# Antibody Fv design against the Rof antiterminator

Target, the Rof transcriptional antiterminator of Alkalispirillum mobile: MTDMVDEDYRPISCERYAELELYIMRCRHLRVAWRDQMGAHIESLLPEDLRTRGGAEYLLARTRQGEQRTIRLDQLRHFTPL

Starting Fv: VH: QVQLQESGPGLVQPSQSLSITCTVSGFSLTEHQVHWVRQSPGKGLEWLGVIFLYGAAKYNAAFISRLSISKDNSKSQVFFKMNSLQTNDTAIYFCVREEPELTALDYWGQGTLVTVSA VL: DVLMTQTPLSLPVSLGDQASISCRSSQTLLDSRGDNHLEWYLQKPGQSPKLLIYKASNRYSGVPDRFSGSGSGTDFTLKISRVEAADLGVYYCFQSGFYPRTFGGGTKLEIK

The predicted pose of the binder on its target:
Amino acid sequence: MTDMVDEDYRPISCERYAELELYIMRCRHLRVAWRDQMGAHIESLLPEDLRTRGGAEYLLARTRQGEQRTIRLDQLRHFTPL
Amino acid sequence: QVQLQESGPGLVQPSQSLSITCTVSGFSLTEHQVHWVRQSPGKGLEWLGVIFLYGAAKYNAAFISRLSISKDNSKSQVFFKMNSLQTNDTAIYFCVREEPELTALDYWGQGTLVTVSA
Amino acid sequence: DVLMTQTPLSLPVSLGDQASISCRSSQTLLDSRGDNHLEWYLQKPGQSPKLLIYKASNRYSGVPDRFSGSGSGTDFTLKISRVEAADLGVYYCFQSGFYPRTFGGGTKLEIK
Repeated sequence: MTDMVDEDYRPISCERYAELELYIMRCRHLRVAWRDQMGAHIESLLPEDLRTRGGAEYLLARTRQGEQRTIRLDQLRHFTPL
Repeated sequence: QVQLQESGPGLVQPSQSLSITCTVSGFSLTEHQVHWVRQSPGKGLEWLGVIFLYGAAKYNAAFISRLSISKDNSKSQVFFKMNSLQTNDTAIYFCVREEPELTALDYWGQGTLVTVSA
Repeated sequence: DVLMTQTPLSLPVSLGDQASISCRSSQTLLDSRGDNHLEWYLQKPGQSPKLLIYKASNRYSGVPDRFSGSGSGTDFTLKISRVEAADLGVYYCFQSGFYPRTFGGGTKLEIK
């Protein structure tokens, strides 16, 4: 099994990417909605970083309990500052 | 070929400001983040901050009150400014490229020595 | 801040020996995708640091296979199977999982 599964990734807009950078800089908690193979999710998350893996881009974030989340950027539905 | 080159003043008096320009070639500042790292005999390698792709920056909390990082993507230049230098700020200052796929610092500038003395 | 503790501080070897360097982090560096955000750098005298290992165990381009990284979470190891003169210098671990990014204190690999 390989990490080449990210071949269908579609980059998000530079405007949305830049917003995530600003929230990481400001340590701003977000309400994040996203959908993956496990279904729809809505959580309050602290965005920590943006990473590239296998050609796809991911948001690294953390719950208030300290649990990690890794969300592929094209799976984000919306995010708003809290 | 990828290159980063720091250009700074060499000698700075205490309480003065430090400005370093990092000129990059062989890559775009809209595709790679640039980090700043310094090296001193007393503290070894210290991470100072990063300029993100679209102009936001993240700073080491120990420096945030006196450090500013900015860039001009069209000029392929990253700008480092640190205020209120003291003698313990004497160090070699590096600008460093991050490769996003590796999440690692794959190209380092040669470094510029900054000496803070009266 | 994530504290990075390297041991030993100095590692005297003979050429041809195996060398082993330990790095421990105060927080787990393993993310939910299974990547460990730990890197190893070598700084030879008078040079800038050079990337050896990223994501704990992946060799950077051009790095010989006698270098191997291992470990996960909070405990990491760099091994050099047959030390050559070109391998002498100071080794640093570095975490890229948290801001601020932090370096270990370094391990000087030197001849006995």

The site had a helical part, from target Cys14 to Met25, and a strand-and-loop part including Asp49, Arg51, Arg53, Tyr58, Gln68 and Thr70. Numbering is sequential along each chain; binder residues are marked VH or VL, and the parent is the best design so far. All structures and binding effects here are predictions and may be mistaken.

Trial 1. VH lysine 58, which hydrogen-bonded to the backbone of target Ile24, was mutated to arginine. This was predicted to impair binding severely. Arginine only grazed target Ile24, Cys27 and Glu48, suggesting that its broader tip fitted poorly despite the conserved charge.

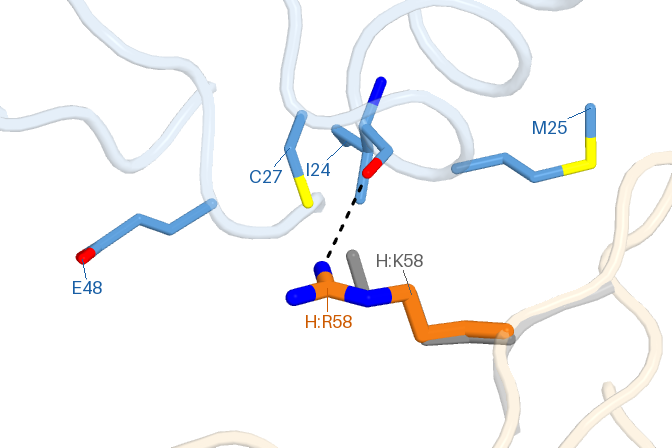
VH lysine 58 (gray, old) to arginine (orange, new), with target Ile24, Met25, Cys27 and Glu48 (blue). Throughout, dashed lines are the polar contacts of just the one model drawn; only those that persist from model to model count as bonds in the text.

Trial 2. VH tyrosine 54 to isoleucine was paired with VL leucine 30 to glutamine. The tyrosine lay against target Cys14, Tyr17, Ala18 and Glu21, and the two residues' backbones hydrogen-bonded to Glu21 and Gln68, respectively. By the model, the variant was far less likely to bind. It could not be placed reliably; losing the ring's broad helix contact is a plausible but unisolated cause.

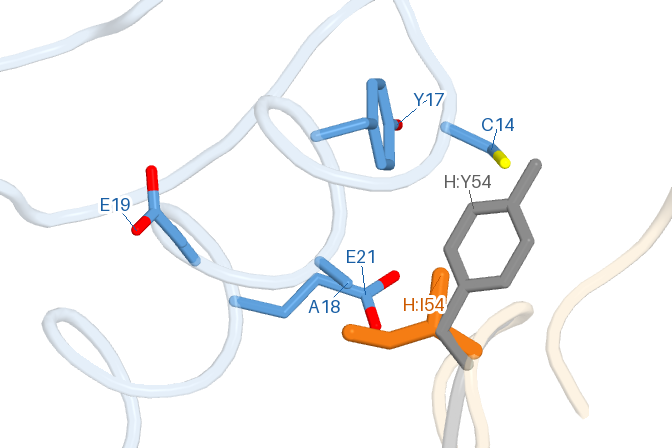
VH tyrosine 54 to isoleucine, overlaid on the parent's pose, with target Cys14, Tyr17, Ala18 and Glu21.

Trial 3. VH phenylalanine 52, resting on target Glu21 and Ile24, became leucine, and VL glycine 97, at the edge of target Arg51, also became leucine. The pair was predicted to impair binding greatly. No dependable pose emerged. Leucine may have covered the helix less well, or the loop may have needed glycine's flexibility.

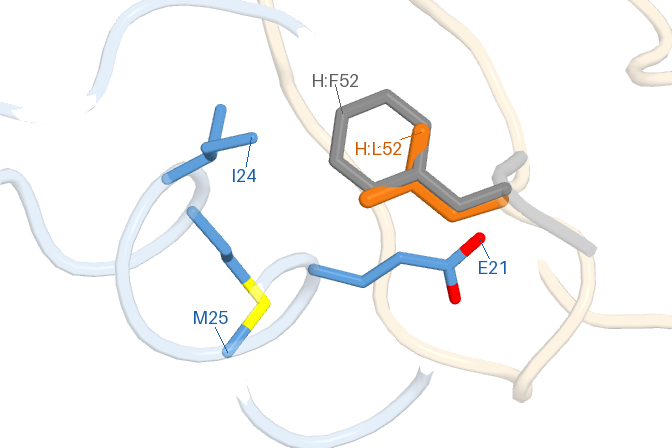
VH phenylalanine 52 to leucine, overlaid on the parent's pose, with target Glu21, Ile24 and Met25.

Trial 4. VH proline 100, which brushed target Thr52, was changed to isoleucine. The model found this variant less likely to bind. Contact stayed equally faint, so proline's value may have lain in stiffening CDR-H3.

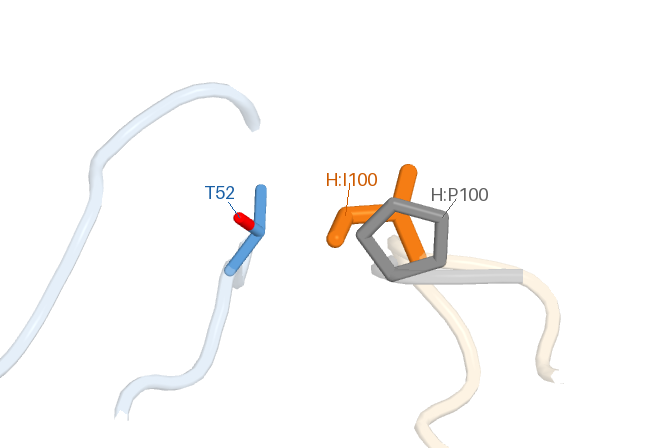
VH proline 100 to isoleucine, with target Thr52.

Trial 5. VH glutamate 101 to phenylalanine came with VL arginine 101 to tyrosine. The glutamate contacted target Arg53 and hydrogen-bonded to the Gly54 and Gly55 backbone; the arginine formed a salt bridge with target Asp49. Together they were predicted to impair binding. The pose shifted, putting phenylalanine against target Arg51, Arg53, Tyr58 and Thr70, and tyrosine within hydrogen-bonding reach of Arg62 and Gly66. These contacts apparently did not replace the original polar anchors.

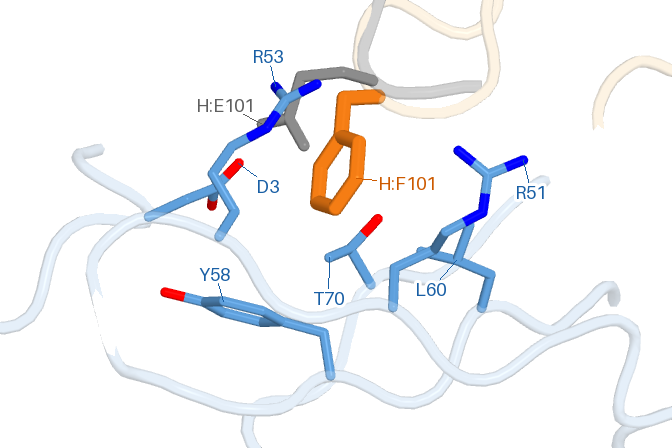
VH glutamate 101 to phenylalanine, with the parent overlaid on the new pose, near target Arg51, Arg53, Tyr58 and Thr70.

Trial 6. VL aspartate 31, in marginal contact with target Gln68, was mutated to asparagine. Binding became far less likely, by the model, and the pose was uncertain. The old contact does not explain this, though a negative charge may have suited the arginine-rich site.

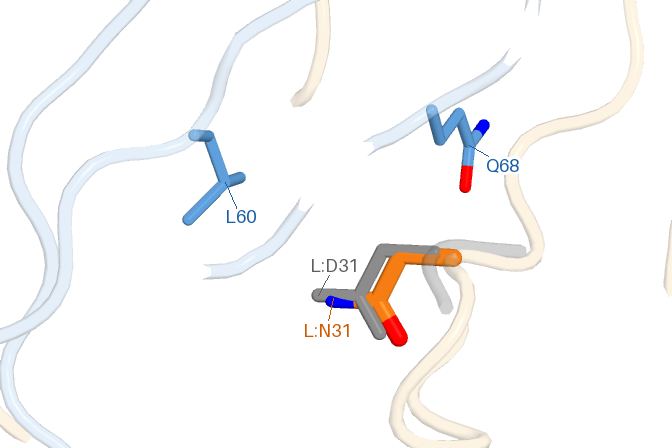
VL aspartate 31 to asparagine, overlaid on the parent's pose, with target Leu60 and Gln68.

Trial 7. VL threonine 28, which had no consistent target contact, became asparagine. Predicted binding was essentially unchanged. Asparagine also stayed clear of the target, and the parent was kept.

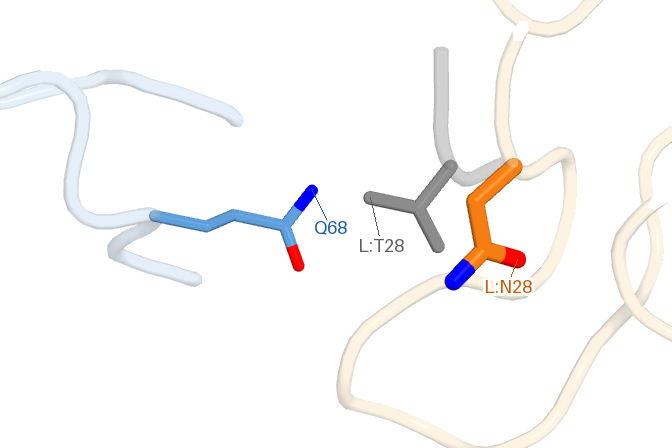
VL threonine 28 to asparagine, with target Gln68.

Trial 8. VH phenylalanine 52 to threonine was combined with VH glycine 55 to tyrosine. The former packed against target Glu21 and Ile24, while the latter skimmed Glu21. The combination was predicted to impair binding severely and gave no reliable pose. Lost helix coverage, crowding by tyrosine, or both could have been responsible.

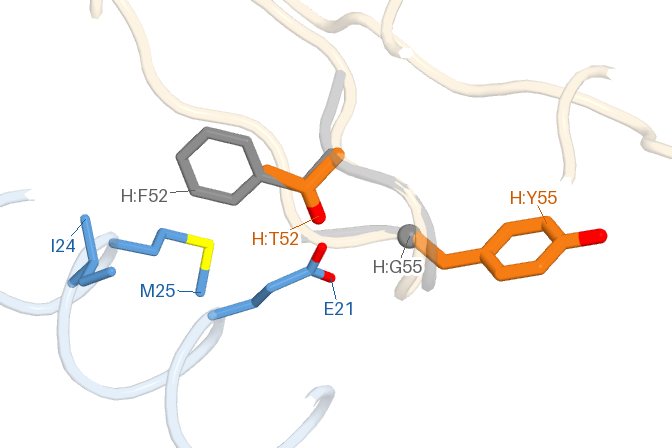
VH phenylalanine 52 to threonine and glycine 55 to tyrosine, overlaid on the parent's pose, with target Glu21, Ile24 and Met25.

Trial 9. VH glutamine 33, without lasting target contact, became arginine, and VH threonine 103, lying against target Arg51, became histidine. The pair was predicted to improve binding and became the parent. Arginine formed a salt bridge with target Asp49 and a hydrogen bond to the Leu50 backbone, while histidine kept the Arg51 contact. Nearby, VL Arg33 gained a backbone hydrogen bond to target Arg53 and VL Ser32 lost one to Gln68. The new charge pair probably helped, but neither mutation was tested alone.

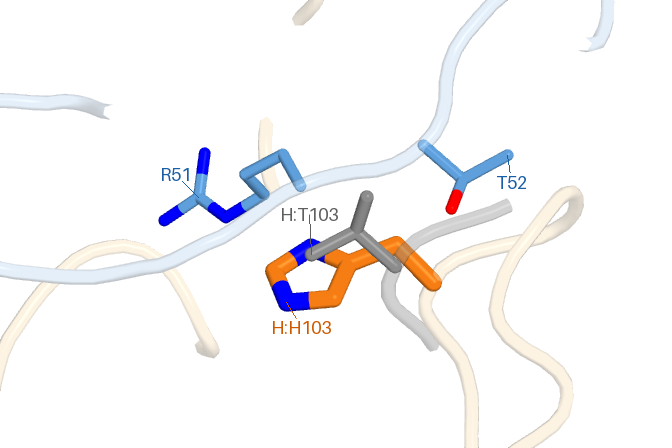
VH threonine 103 to histidine, with target Arg51 and Thr52.

Trial 10. VL arginine 33 was mutated to methionine. It had packed against and hydrogen-bonded to target Arg53 and Tyr58, placing its charge near that of Arg53. By the model, the variant was more likely to bind, and it was carried forward. Methionine kept the backbone bond to Arg53 and nestled against Arg53, Tyr58 and Thr70. A long, neutral side chain probably preserved packing while removing repulsion, even though the Tyr58 bond was lost and VL Lys55 again sat near Arg53.

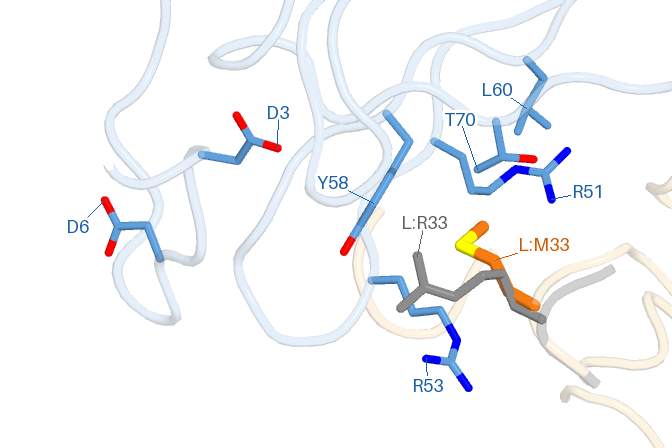
VL arginine 33 to methionine, with target Arg51, Arg53, Tyr58, Leu60 and Thr70.

Trial 11. VL serine 32, hydrogen-bonded to target Thr70, was changed to leucine. Predicted binding held about level, so serine stayed. Leucine leaned on target Gln68, perhaps offsetting the lost bond.

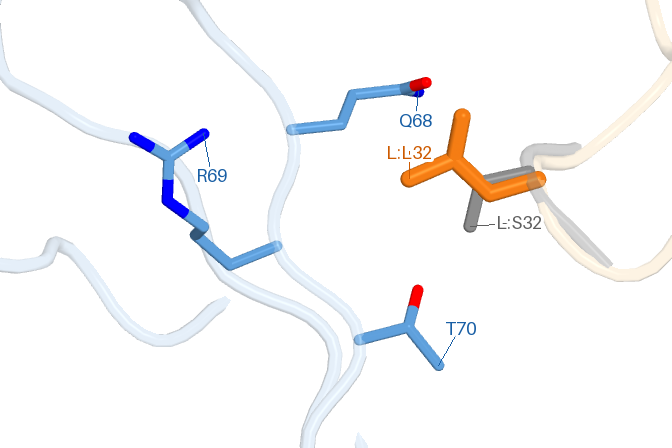
VL serine 32 to leucine, with target Gln68, Arg69 and Thr70.

Trial 12. VL serine 96, by then only grazing target Arg51, became proline. The variant was about as likely to bind, by the model, and was not adopted. Proline's contact was just as slight, and VL Arg101 no longer sat near Arg51, with no evident benefit.

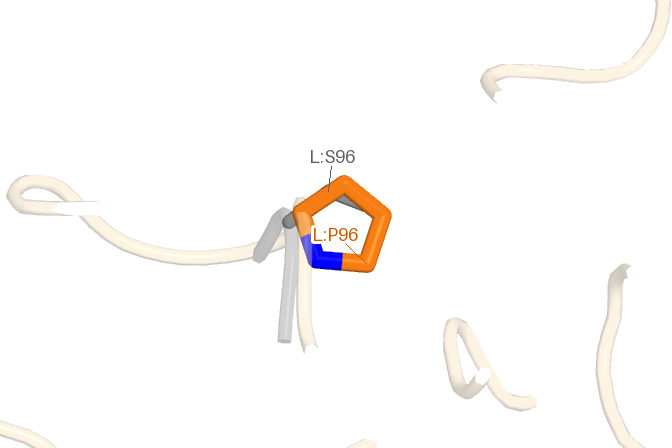
VL serine 96 to proline, with no target residue close enough to draw.

Trial 13. VL tyrosine 99, which packed against and hydrogen-bonded to target Asp49, was mutated to tryptophan. Little change in binding was predicted, and tyrosine was retained. Tryptophan covered Asp49 and bonded to the target Glu48 backbone, so either polar aromatic seemed to serve.

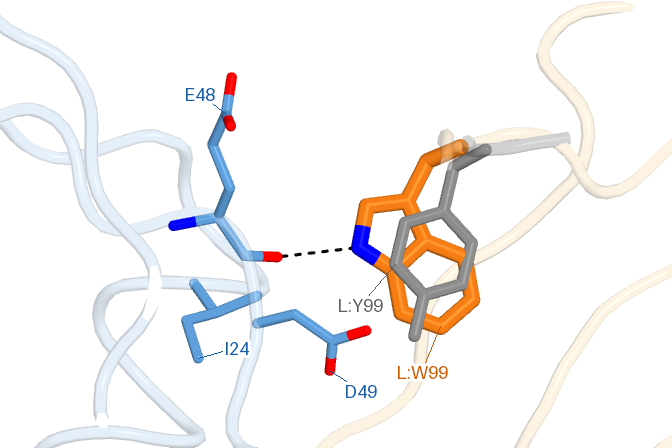
VL tyrosine 99 to tryptophan, with target Ile24, Glu48 and Asp49.

Trial 14. VH phenylalanine 52 to glutamate accompanied VL tyrosine 99 to valine, replacing the rings on target Glu21 and Ile24 and on Asp49, respectively. This was predicted to impair binding. Glutamate sat near the like charges of Glu21 and Asp49, and valine lost contact. VH Lys58 took over a salt bridge to Asp49 from VL Arg101, and VH Arg33 lost its Leu50 bond. Repulsion and reduced packing may both have contributed.

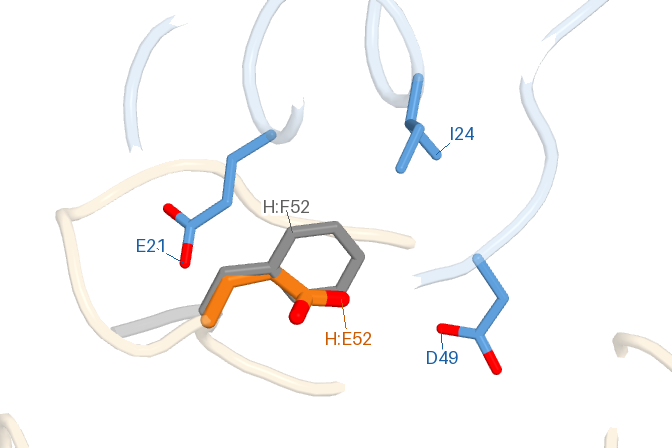
VH phenylalanine 52 to glutamate, with target Glu21, Ile24 and Asp49.

Trial 15. VL arginine 101, paired with target Asp49 but close to the positive Arg51, became valine. Predicted binding hardly moved, and the parent stood. Valine made no steady contact; attraction and repulsion may have cancelled, particularly with VH Arg33 also engaging Asp49.

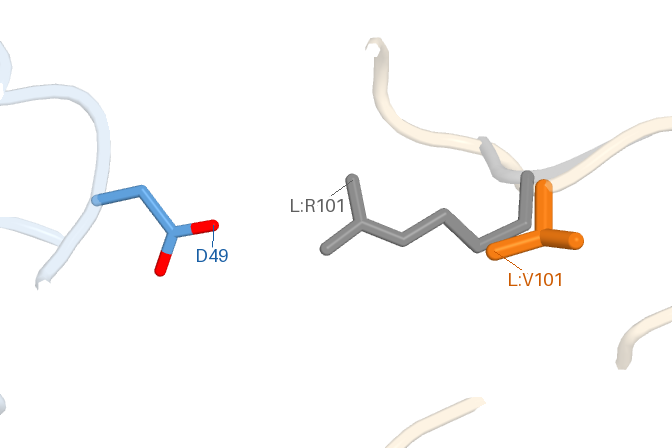
VL arginine 101 to valine, with target Asp49.

Trial 16. VH glycine 55, just touching target Glu21, was mutated to valine. By the model, binding was about equally likely, so glycine remained. Valine packed against target Ala18 and Leu22, and its backbone and that of VH Ala56 bonded to Glu21. The contacts do not explain the lack of gain.

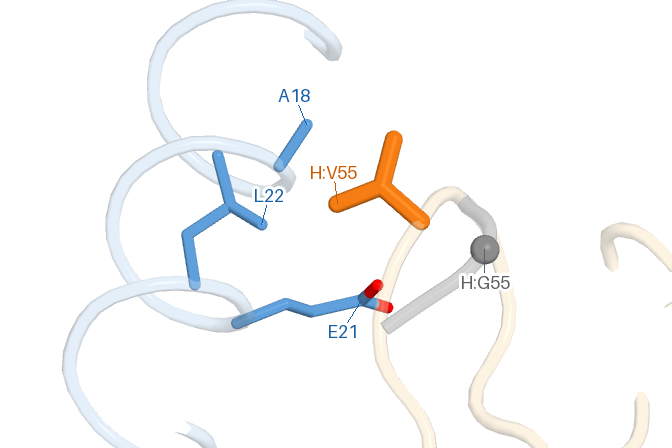
VH glycine 55 to valine, with target Ala18, Glu21 and Leu22.

Trial 17. VH histidine 103 to phenylalanine was paired with VL aspartate 35 to asparagine. The histidine packed against and hydrogen-bonded to target Arg51, and the aspartate formed a salt bridge with Arg53. The variant was less likely to bind, by the model. Phenylalanine lay on target Asp49 and Arg51 without the bond, asparagine scarcely reached Arg53, and VL Asp31 lost a salt bridge to Arg51. New backbone bonds from VL Ser32 and Ser96 apparently could not offset the weaker pairing with both arginines.

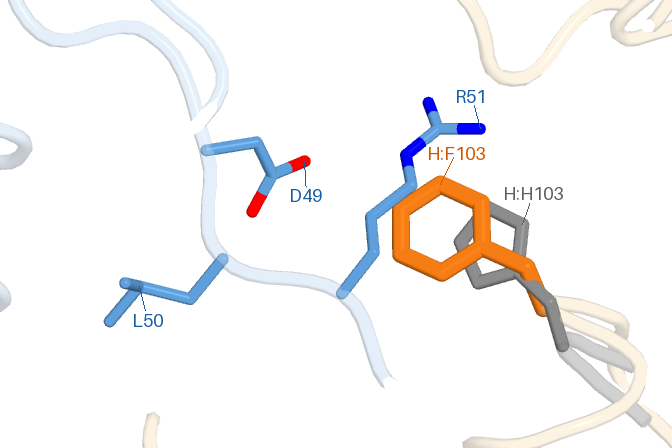
VH histidine 103 to phenylalanine, with target Asp49, Leu50 and Arg51.

The best design came from trial 10 and carried VH Arg33, VH His103 and VL Met33. It had a confidently modelled interface and was predicted to bind far better than the start.

Final Fv: VH: QVQLQESGPGLVQPSQSLSITCTVSGFSLTEHRVHWVRQSPGKGLEWLGVIFLYGAAKYNAAFISRLSISKDNSKSQVFFKMNSLQTNDTAIYFCVREEPELHALDYWGQGTLVTVSA VL: DVLMTQTPLSLPVSLGDQASISCRSSQTLLDSMGDNHLEWYLQKPGQSPKLLIYKASNRYSGVPDRFSGSGSGTDFTLKISRVEAADLGVYYCFQSGFYPRTFGGGTKLEIK

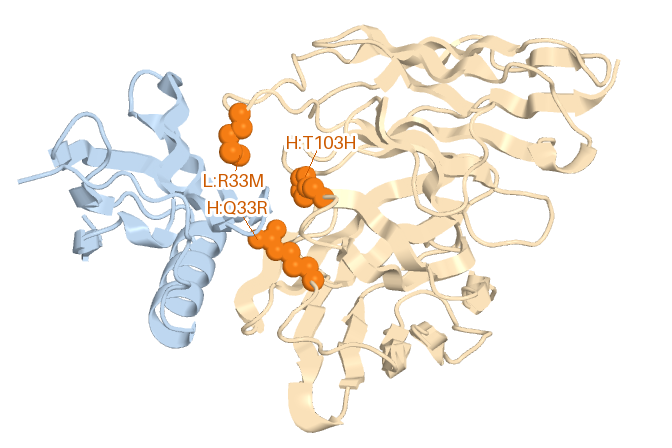
The final complex, with the target pale blue, the binder pale orange and the changed side chains as orange spheres.

The predictions favored a binder that covered the target helix and complemented the charges beside it. On the helix, that meant aromatics at VH 52 and 54, backbone hydrogen bonds to Glu21, and lysine rather than arginine at VH 58. Target Asp49 was suited by arginine at VH 33 and tyrosine or tryptophan at VL 99, with VL Arg101 dispensable in that setting. Target Arg51 and Arg53 were best met by acidic VL Asp31, VL Asp35 and VH Glu101, hydrogen-bonding VH His103, and neutral VL Met33. The evidence for VH 33, 52, 54, 101 and 103 and VL 35 came only from paired mutations.

The predictions argued against positive charge at VL 33, acid near target Glu21 and Asp49, neutralizing the CDR-L1 aspartates, and replacing VH Pro100 with isoleucine. The changes tried at VL 28, 32 and 96, and valine at VH 55, were tolerated without predicted gain.